User: The target is a YpoC-like domain-containing protein from Bacillus, and its site mixes exposed hydrophobic side chains with lysines and acidic residues. How does a nanobody cover the greasy patches while accommodating both kinds of charge?

Target sequence: MNLSKPWLEEDKYIPQLLQEWKSLEIEIKTLFANRQNDAVLLPMKQGIDLLIRFVFWSNKLPVVKLEEADIDGLLIKPVNFMERIQFLMLRPNLYPSFRQLTELFSEQEKQYSKYLAIEETKRKK

Starting nanobody: DVQLQESGGGLVQAGGSLRLSCAASGSISSFEVMGWWRQAPGKEREFVARIDDDGITELADSVKGRFTISIDSAENTLALQMNRLKPEDTAVYYCFAANDSLYWGQGTQVTVSS

In silico complex, binder last:
């Protein structure tokens, strides 16, 4: 057993990841509300990393390179994920980047929850 | 520059069996994970099975006890043994493999008649 592979137990680790995101989201909202735009850089980078892990782990995969071909192959992902994640990574301390990050998390949660619900109904025959 | 090619699909009667294979153009030992997803007509793709480089497997609940995933190192192939097939298993089955990059096959059709 390789315990360094959390993507093998994504159903255990995705909920923990989402709790960590909820804490970061509150922190980032507070920093922007106080106009501390330079201070948002680190928590925004952390949030982007959490989002990337969330997307790949939802697909039962380890994080791979963020190349267009690799992203296009993912089945459970936000619409236009590659373009939107690149926007975030270019200027992470902008408020529009934070809004985009929040939207991406919400979209991924919806897609992942839909997948889980479908799988649960298939367990019964 | 890895290419994946599925084979072994076809038409089978309900209750029957099929064995899918996925051949890789490069060494299969270079991948951290390999597996299968499937897509039925008009449906979203769904996870079927995966196996990592330590041999740890996961199968979707809907196929547990009927499907087995394995790696044949001698043949350099990934295999999916599908037993007790149901009409609900009808789909295009896609092989995938990942290391630093993600690769997909073109898919192979499995049709289970009732």
């Amino acid at each position: 057993m390789n315990l360094s592979k959390p993507w093998l137990e994504e159903d255990k680790y995705i909920p923990q990841l989402l709790q960590e995101w909820k804490s970061l989201e509150i922190e980032i909202k507070t920093l922007f509300a106080n106009r501390q735009n330079d201070a948002v850089l680190l928590p925004m980078k952390q949030g982007i990393d959490l989002l990337i892990r969330f997307v790949f782990w939802s697909n039962k995969l380890p994080v791979v390179k963020l190349e267009e071909a690799d992203i296009d192959g993912l089945l459970i992902k936000p619409v236009n994920f590659m373009e939107r994640i690149q926007f975030l990574m270019l200027r992470p301390n902008l408020y529009p980047s934070f809004r985009q990050l929040t939207e991406l998390f919400s979209e991924q949660e919806k897609q992942y929850s839909k997948y889980l619900a479908i799988e649960e109904t298939k367990r019964k025959k | 520059d890895v290419q994946l090619q599925e084979s072994g699909g076809g038409l089978v009667q309900a209750g029957g069996s099929l064995r899918l294979s996925c051949a890789a153009s490069g060494s299969i030992s270079s991948f951290e994970v390999m597996g299968w997803w499937r897509q039925a007509p008009g449906k979203e793709r769904e996870f079927v099975a995966r196996i990592d480089d330590d041999g740890i497997t996961e199968l979707a609940d809907s196929v547990k006890g009927r499907f087995t995933i394995s790696i044949d190192s001698a043949e350099n192939t990934l295999a999916l043994q599908m037993n007790r097939l149901k009409p609900e298993d009808t789909a295009v089955y896609y092989c995938f493999a990942a290391n630093d990059s993600l690769y997909w096959g073109q898919g192979t059709q499995v049709t289970v008649s009732s």

Expert: It starts with CDR1 against target Trp7 and Pro62, three CDR2 aspartates around target Lys5, and CDR3 over target Leu61. Numbering runs sequentially along each chain, not by an antibody scheme. All structures and outcomes here are computed predictions, with no assay behind them.

User: Binder Ser101, in CDR3, only grazes target Val64 and Asp70. Rate S101R as a change to binding.

Expert: Beneficial, the prediction says. Arg101 lies against target Glu67 and Asp70 and forms a salt bridge with the latter, while binder Asp100 gains one with target Lys65. A long, positive side chain probably suits this acidic patch. This candidate becomes the baseline, the design that further swaps build on.

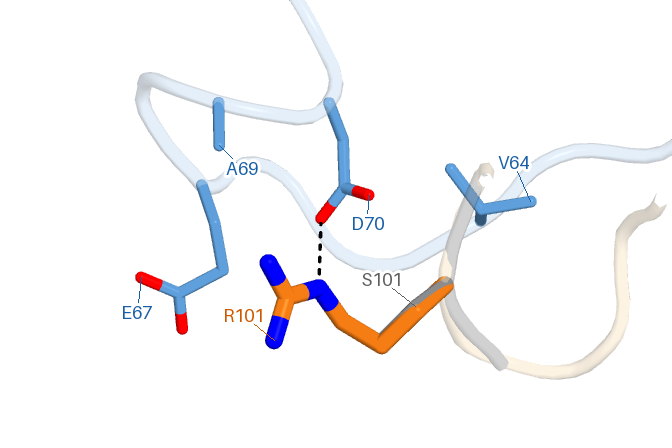
S101R beside target Val64, Glu67 and Asp70, with the old side chain gray, the new one orange and target residues blue. Each close-up shows one of several predicted models, with close polar atoms joined by dashes; the discussion ignores those that don't recur across predictions.

User: Binder Asp52 pairs with target Lys5 and touches Leu8, while binder Arg101 meets target Glu67 and Asp70. Compared with the baseline, does D52N with R101Y improve binding?

Expert: No, predicted binding declines. Asn52 makes only glancing contact, and Tyr101 hydrogen-bonds to target Lys65 and rests against Glu67. Losing two salt bridges is the likely cost, though neither swap can be blamed separately.

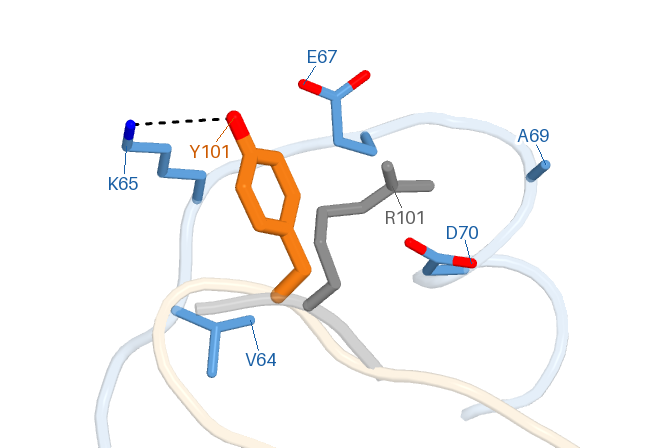
R101Y near target Lys65, Glu67 and Asp70.

User: Binder Asp53 forms a salt bridge with target Lys5, and binder Phe96 in CDR3 sits on target Leu61. Is it correct that D53N with F96L outperforms the baseline?

Expert: Yes, it is predicted to. Asn53 holds target Lys5 by a hydrogen bond, and Leu96 still meets target Leu61. Nearby packing shifts, with binder Trp37 reaching target Leu61 and binder Leu102 reaching target Leu74. The smaller leucine may let its neighbours settle closer, but the two effects are not separated. Both swaps join the baseline.

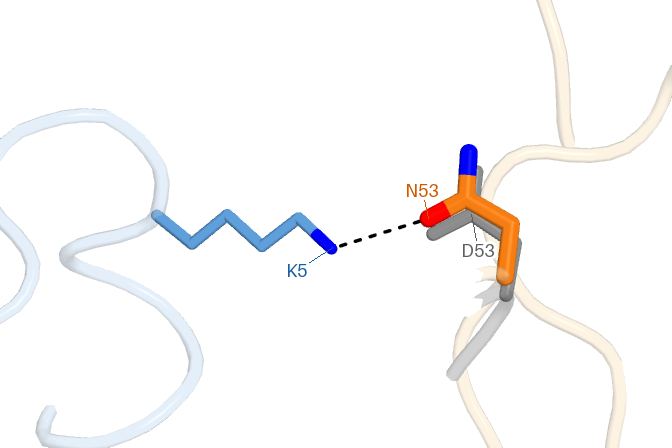
D53N next to target Lys5.

User: In the binder's CDR2, Asn53 and Asp54 engage target Lys5, Ile56 covers target Leu8, and Glu58 pairs with target Lys60 near the like-charged Glu10. Rate N53S, D54S, I56E and E58D together.

Expert: Very harmful, by prediction. Ser53 keeps the hydrogen bond and Asp58 the salt bridge, but Ser54 hardly reaches target Lys5 and Glu56 only skims target Leu8. Giving up both a charge pair and hydrophobic cover probably explains the drop.

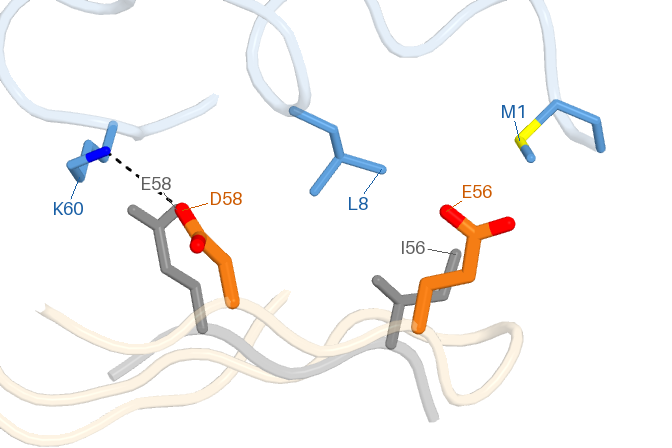
E58D and I56E with target Leu8 and Lys60.

User: Binder Asp52 pairs with target Lys5, and binder Leu96 touches target Leu61. Does D52Y with L96A bind better than the baseline?

Expert: No, predicted binding falls sharply. No reliable bound arrangement emerges, so the new contacts are unknown. Plausibly, tyrosine lacks the charge for the lysine and alanine is too short for the leucine.

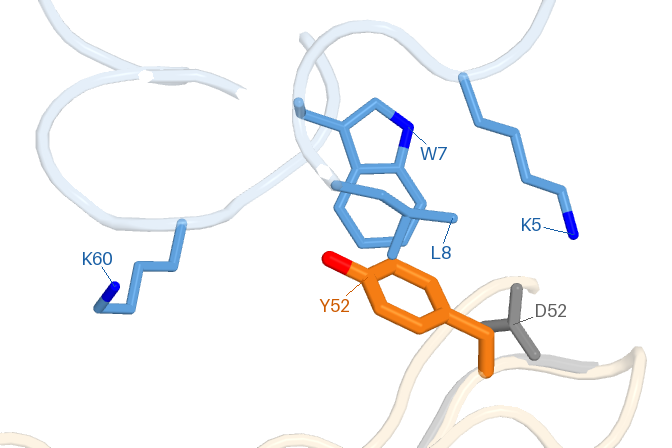
D52Y laid onto the earlier design's pose, near target Lys5, Trp7 and Leu8.

User: Binder Arg50 in CDR2 hydrogen-bonds to the backbone of target Trp7, Leu8 and Lys60, and binder Ala98 brushes target Val64. Is it true that R50H with A98S outperforms the baseline?

Expert: No, it is predicted to underperform. Of those backbone bonds, His50 keeps only the one to target Lys60, and Ser98 adds little contact. Binder Arg101 also loses its bridge to target Asp70. Histidine may be too short to span the backbone groups that arginine reaches.

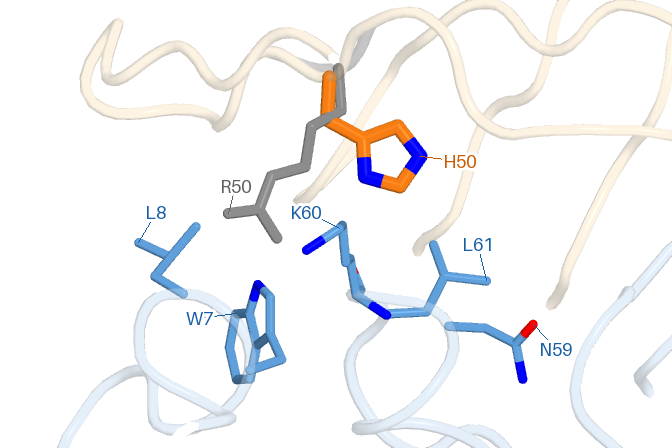
R50H among target Trp7, Leu8, Lys60 and Leu61.

User: Binder Val33 in CDR1 nestles against target Trp7 and Pro62, and binder Arg50 makes those same backbone bonds. Rate V33I with R50Y.

Expert: Strongly harmful, most likely. The candidate cannot be placed on the target with confidence. Tyrosine lacks arginine's several hydrogen-bond donors, and isoleucine could crowd its neighbours, so either might be responsible.

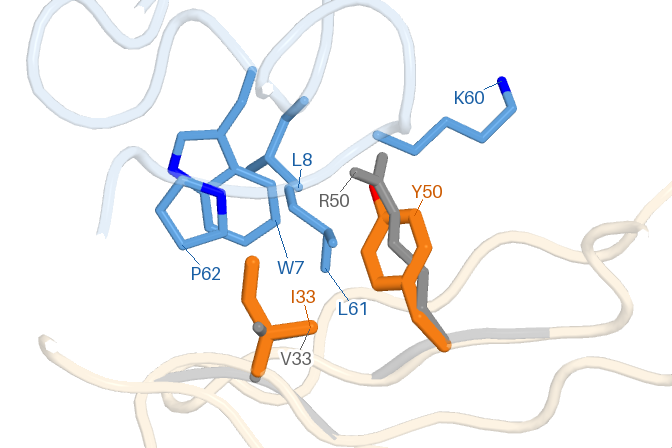
R50Y and V33I overlaid on the earlier design's pose, with target Trp7, Leu8, Lys60 and Pro62.

User: Binder Leu96 rests on target Leu61. Does L96M alone improve on the baseline?

Expert: No, computed binding declines steeply. Met96 still touches target Leu61, but binder Trp37 loses that residue and binder Leu102 loses target Leu74. Other contacts appear, including a salt bridge from binder Arg50 to target Glu10, so the contacts do not fully explain so large a drop. Flexible methionine may support the surrounding packing less well.

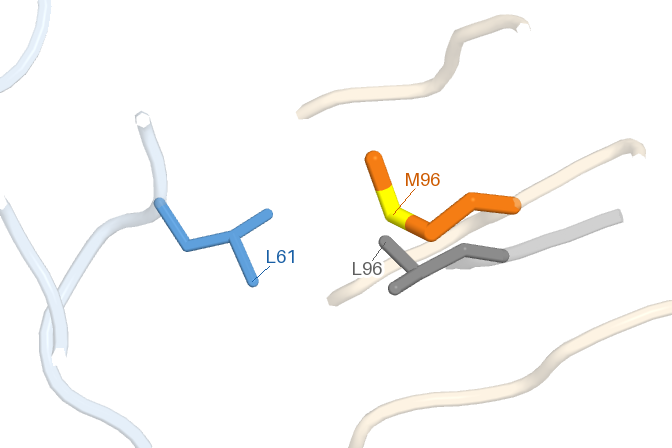
L96M against target Leu61.

User: Binder Asp54 pairs with target Lys5, and binder Leu96 again starts on target Leu61. Is it correct that D54L with L96M beats the baseline?

Expert: No, it is predicted to do far worse, and its placement is uncertain. L96M is already costly alone, so the effect of removing the charge at binder position 54 is unclear.

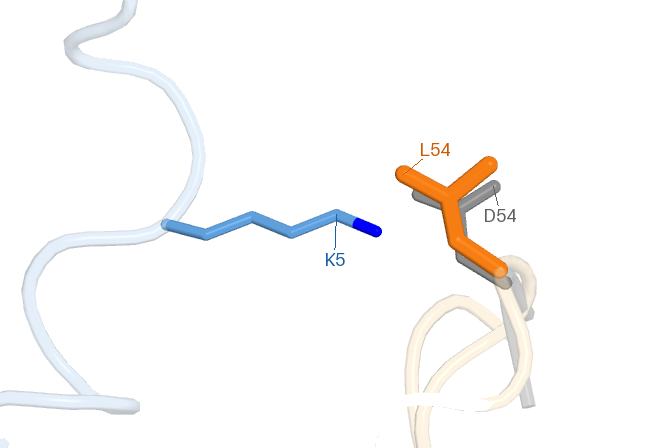
D54L beside target Lys5.

User: In the binder, Ile28 of CDR1 has no steady contact, Asp54 pairs with target Lys5, Asn99 grazes target Val64, and Asp100 shares a backbone-to-backbone hydrogen bond with target Lys65. Rate I28V, D54E, N99R and D100E together.

Expert: Beneficial, as modelled. Val28 still lacks a steady partner, Glu54 keeps the salt bridge, Arg99 remains peripheral, and Glu100 keeps the backbone bond. Binder Leu102 newly reaches target Phe56, perhaps through a small loop adjustment, but the contacts point to no particular swap. All four enter the baseline.

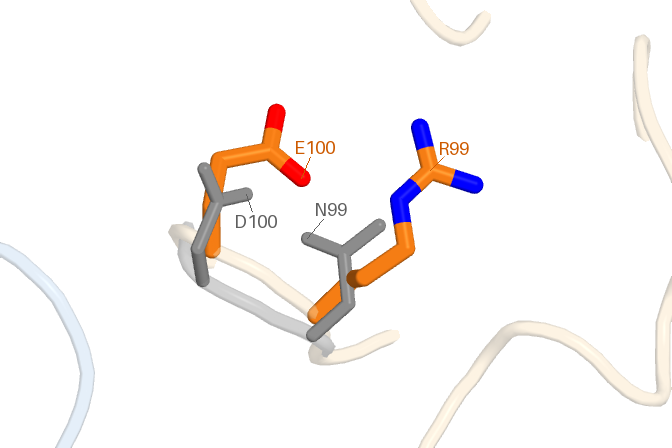
D100E and N99R, with no target residue close enough to be drawn.

User: Binder Asn53, Leu96 and Glu100 meet target Lys5, Leu61 and Lys65 respectively. Binder Leu102 sits among target Phe56, Leu61, Val64, Asp70 and Leu74. Does combining N53Q, L96N, E100T and L102F improve binding?

Expert: No, expected binding is much poorer, with no dependable structure for the complex. Polar asparagine may suit the hydrophobic patch badly, and phenylalanine may overfill the space that binder Leu102 occupies.

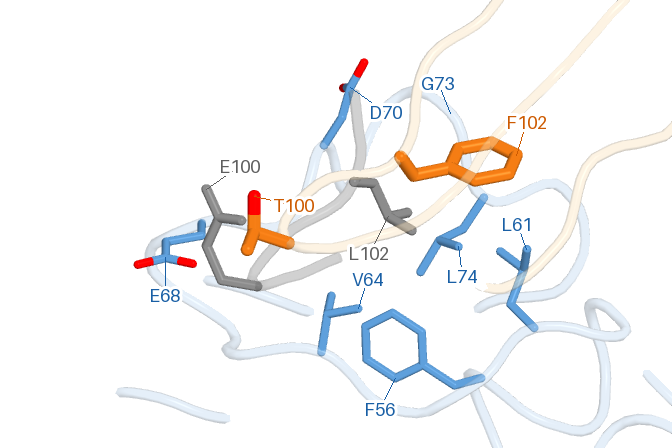
L102F and E100T near target Phe56, Leu61, Val64 and Leu74.

User: Binder Asp52 has its salt bridge to target Lys5. Is it fair to say D52R outperforms the baseline?

Expert: No, it falls far short in the prediction, and no clear binding mode remains. The swap puts a larger, positive side chain beside a lysine, probably turning attraction into repulsion.

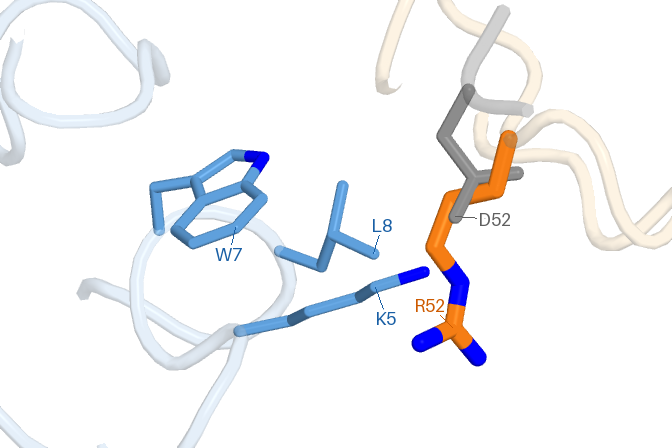
D52R with target Lys5, Trp7 and Leu8.

User: In the binder, Asp52 pairs with target Lys5, Leu96 touches target Leu61, Arg99 skims target Val64, and Arg101 pairs with target Asp70. Rate D52N, L96W, R99Y and R101N as a set.

Expert: Very harmful, most likely. The modelled complex is too uncertain to give contacts. Two salt-bridging charges disappear while a bulky ring replaces leucine, and any of these changes could contribute.

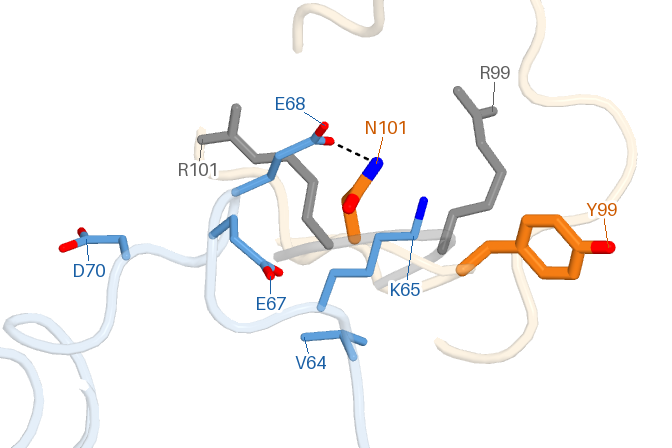
R101N and R99Y near target Val64, Glu67 and Asp70.

User: Binder Val33 lies against target Trp7 and Pro62, and binder Glu100 bonds through its backbone to target Lys65. Does V33W with E100Q improve on the baseline?

Expert: No, predicted binding drops a long way, leaving no trustworthy placement. Glutamine can in principle make the same backbone bond, so tryptophan's bulk is the likelier cause, though this pair cannot establish that.

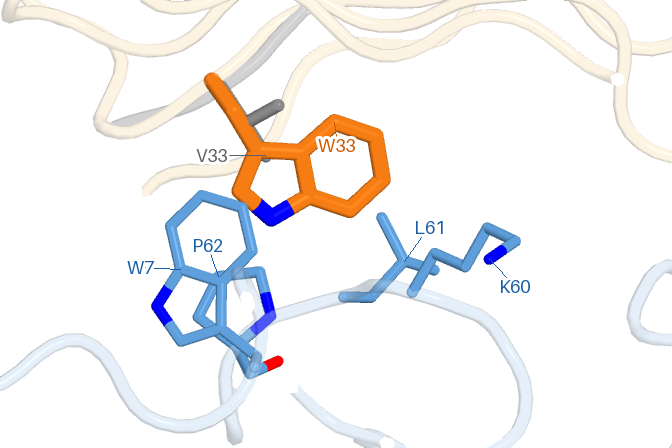
V33W laid onto the earlier design's pose, beside target Trp7 and Pro62.

User: Binder Ile56 covers target Leu8, binder Glu58 pairs with target Lys60, and binder Ala98 and Arg99 lightly touch target Val64. Is it correct that I56T, E58G, A98M and R99I together outperform the baseline?

Expert: No, they are predicted to underperform badly, and the new contacts cannot be assigned. Glycine removes a salt bridge and may loosen CDR2, while threonine offers less hydrophobic surface. The CDR3 swaps could also play a part.

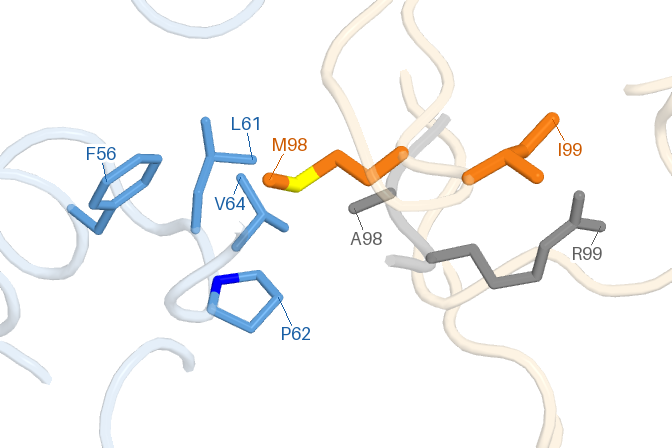
A98M and R99I with target Phe56, Leu61, Pro62 and Val64.

User: In the binder, Val33 meets target Trp7 and Pro62, Asp52 meets target Lys5, Glu100 meets target Lys65, and Leu102 fills the patch around target Leu61. Rate V33L, D52P, E100I and L102Q together.

Expert: Severely harmful, by prediction, with no convincing bound structure. Proline removes a charge and constrains the backbone, while glutamine brings a polar amide into greasy surroundings. Both are plausible causes, but neither is isolated.

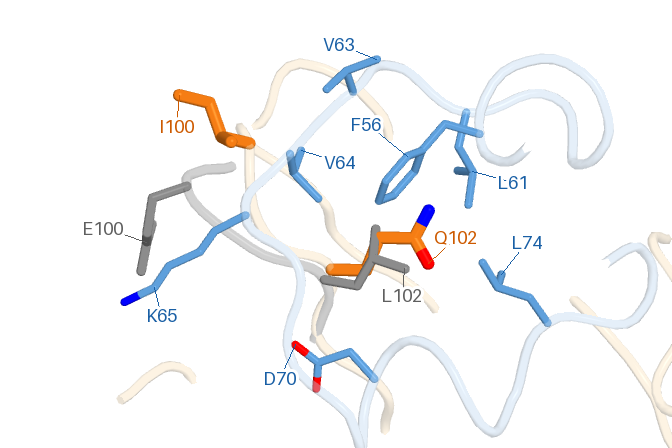
L102Q and E100I overlaid on the earlier design's pose, near target Phe56, Leu61, Lys65 and Leu74.

User: Binder Val33 touches target Trp7 and Pro62. Does V33W by itself bind better than the baseline?

Expert: No, computed binding is far weaker, and the nanobody has no reliable position. Tryptophan is therefore damaging even without E100Q, probably because the space against those two target rings is too tight.

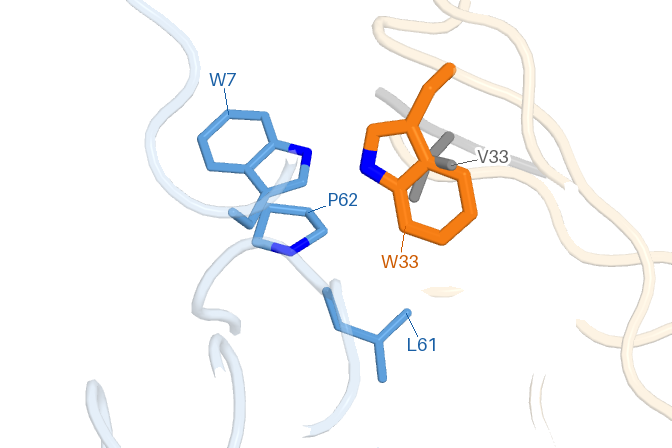
V33W near target Trp7, Leu61 and Pro62.

User: Binder Leu102 contacts target Phe56, Leu61, Val64, Asp70 and Leu74. Is it true that L102G outperforms the baseline?

Expert: No, it is predicted to fare much worse, without a well-defined complex. Glycine removes the side chain that covers this patch and probably makes CDR3 floppier too.

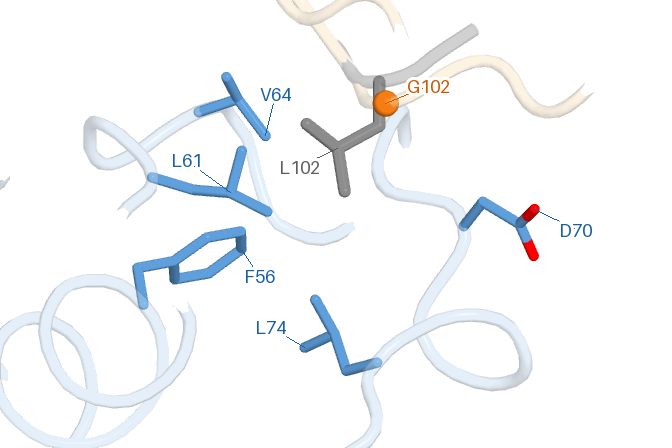
L102G amid target Phe56, Leu61, Val64, Asp70 and Leu74.

User: Which design is best overall?

Expert: The one carrying I28V, D53N, D54E, F96L, N99R, D100E and S101R. Its predicted binding is far better than the starting design's, with moderate confidence in the interface.

Its sequence: DVQLQESGGGLVQAGGSLRLSCAASGSVSSFEVMGWWRQAPGKEREFVARIDNEGITELADSVKGRFTISIDSAENTLALQMNRLKPEDTAVYYCLAARERLYWGQGTQVTVSS

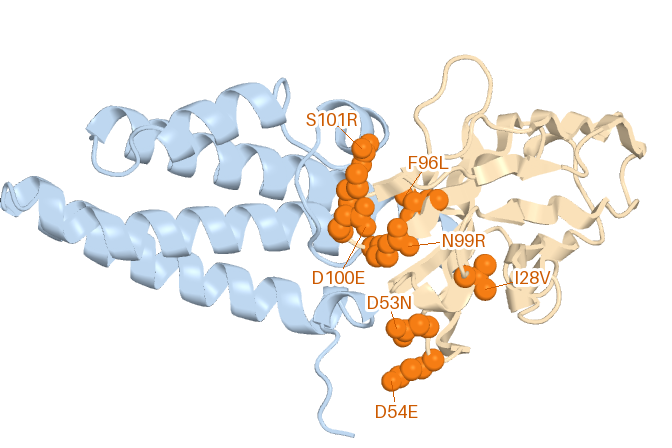
The whole final complex, with the target pale blue, the binder pale orange and side chains that differ from the start as orange spheres.

User: What does this target want from a binder?

Expert: The predictions favor modestly sized hydrophobic side chains flanked by matched charges. On the binder, that means Val33 against target Trp7 and Pro62, Leu96 on target Leu61, and Leu102 among target Phe56, Leu61, Val64 and Leu74.

For charge, they favor acidic Asp52 facing target Lys5, accompanied by binder Asn53 and Glu54, and positive Arg101 facing target Glu67 and Asp70. They also support keeping binder Arg50 for the target's backbone, Ile56 for target Leu8 and Glu58 for target Lys60, though that evidence comes only from combined swaps. Binder position 100 bonds through its backbone and accepts either aspartate or glutamate.

The clearest things to avoid in the binder are tryptophan's bulk at 33, a reversed charge at 52, methionine at 96 and loss of the side chain at 102.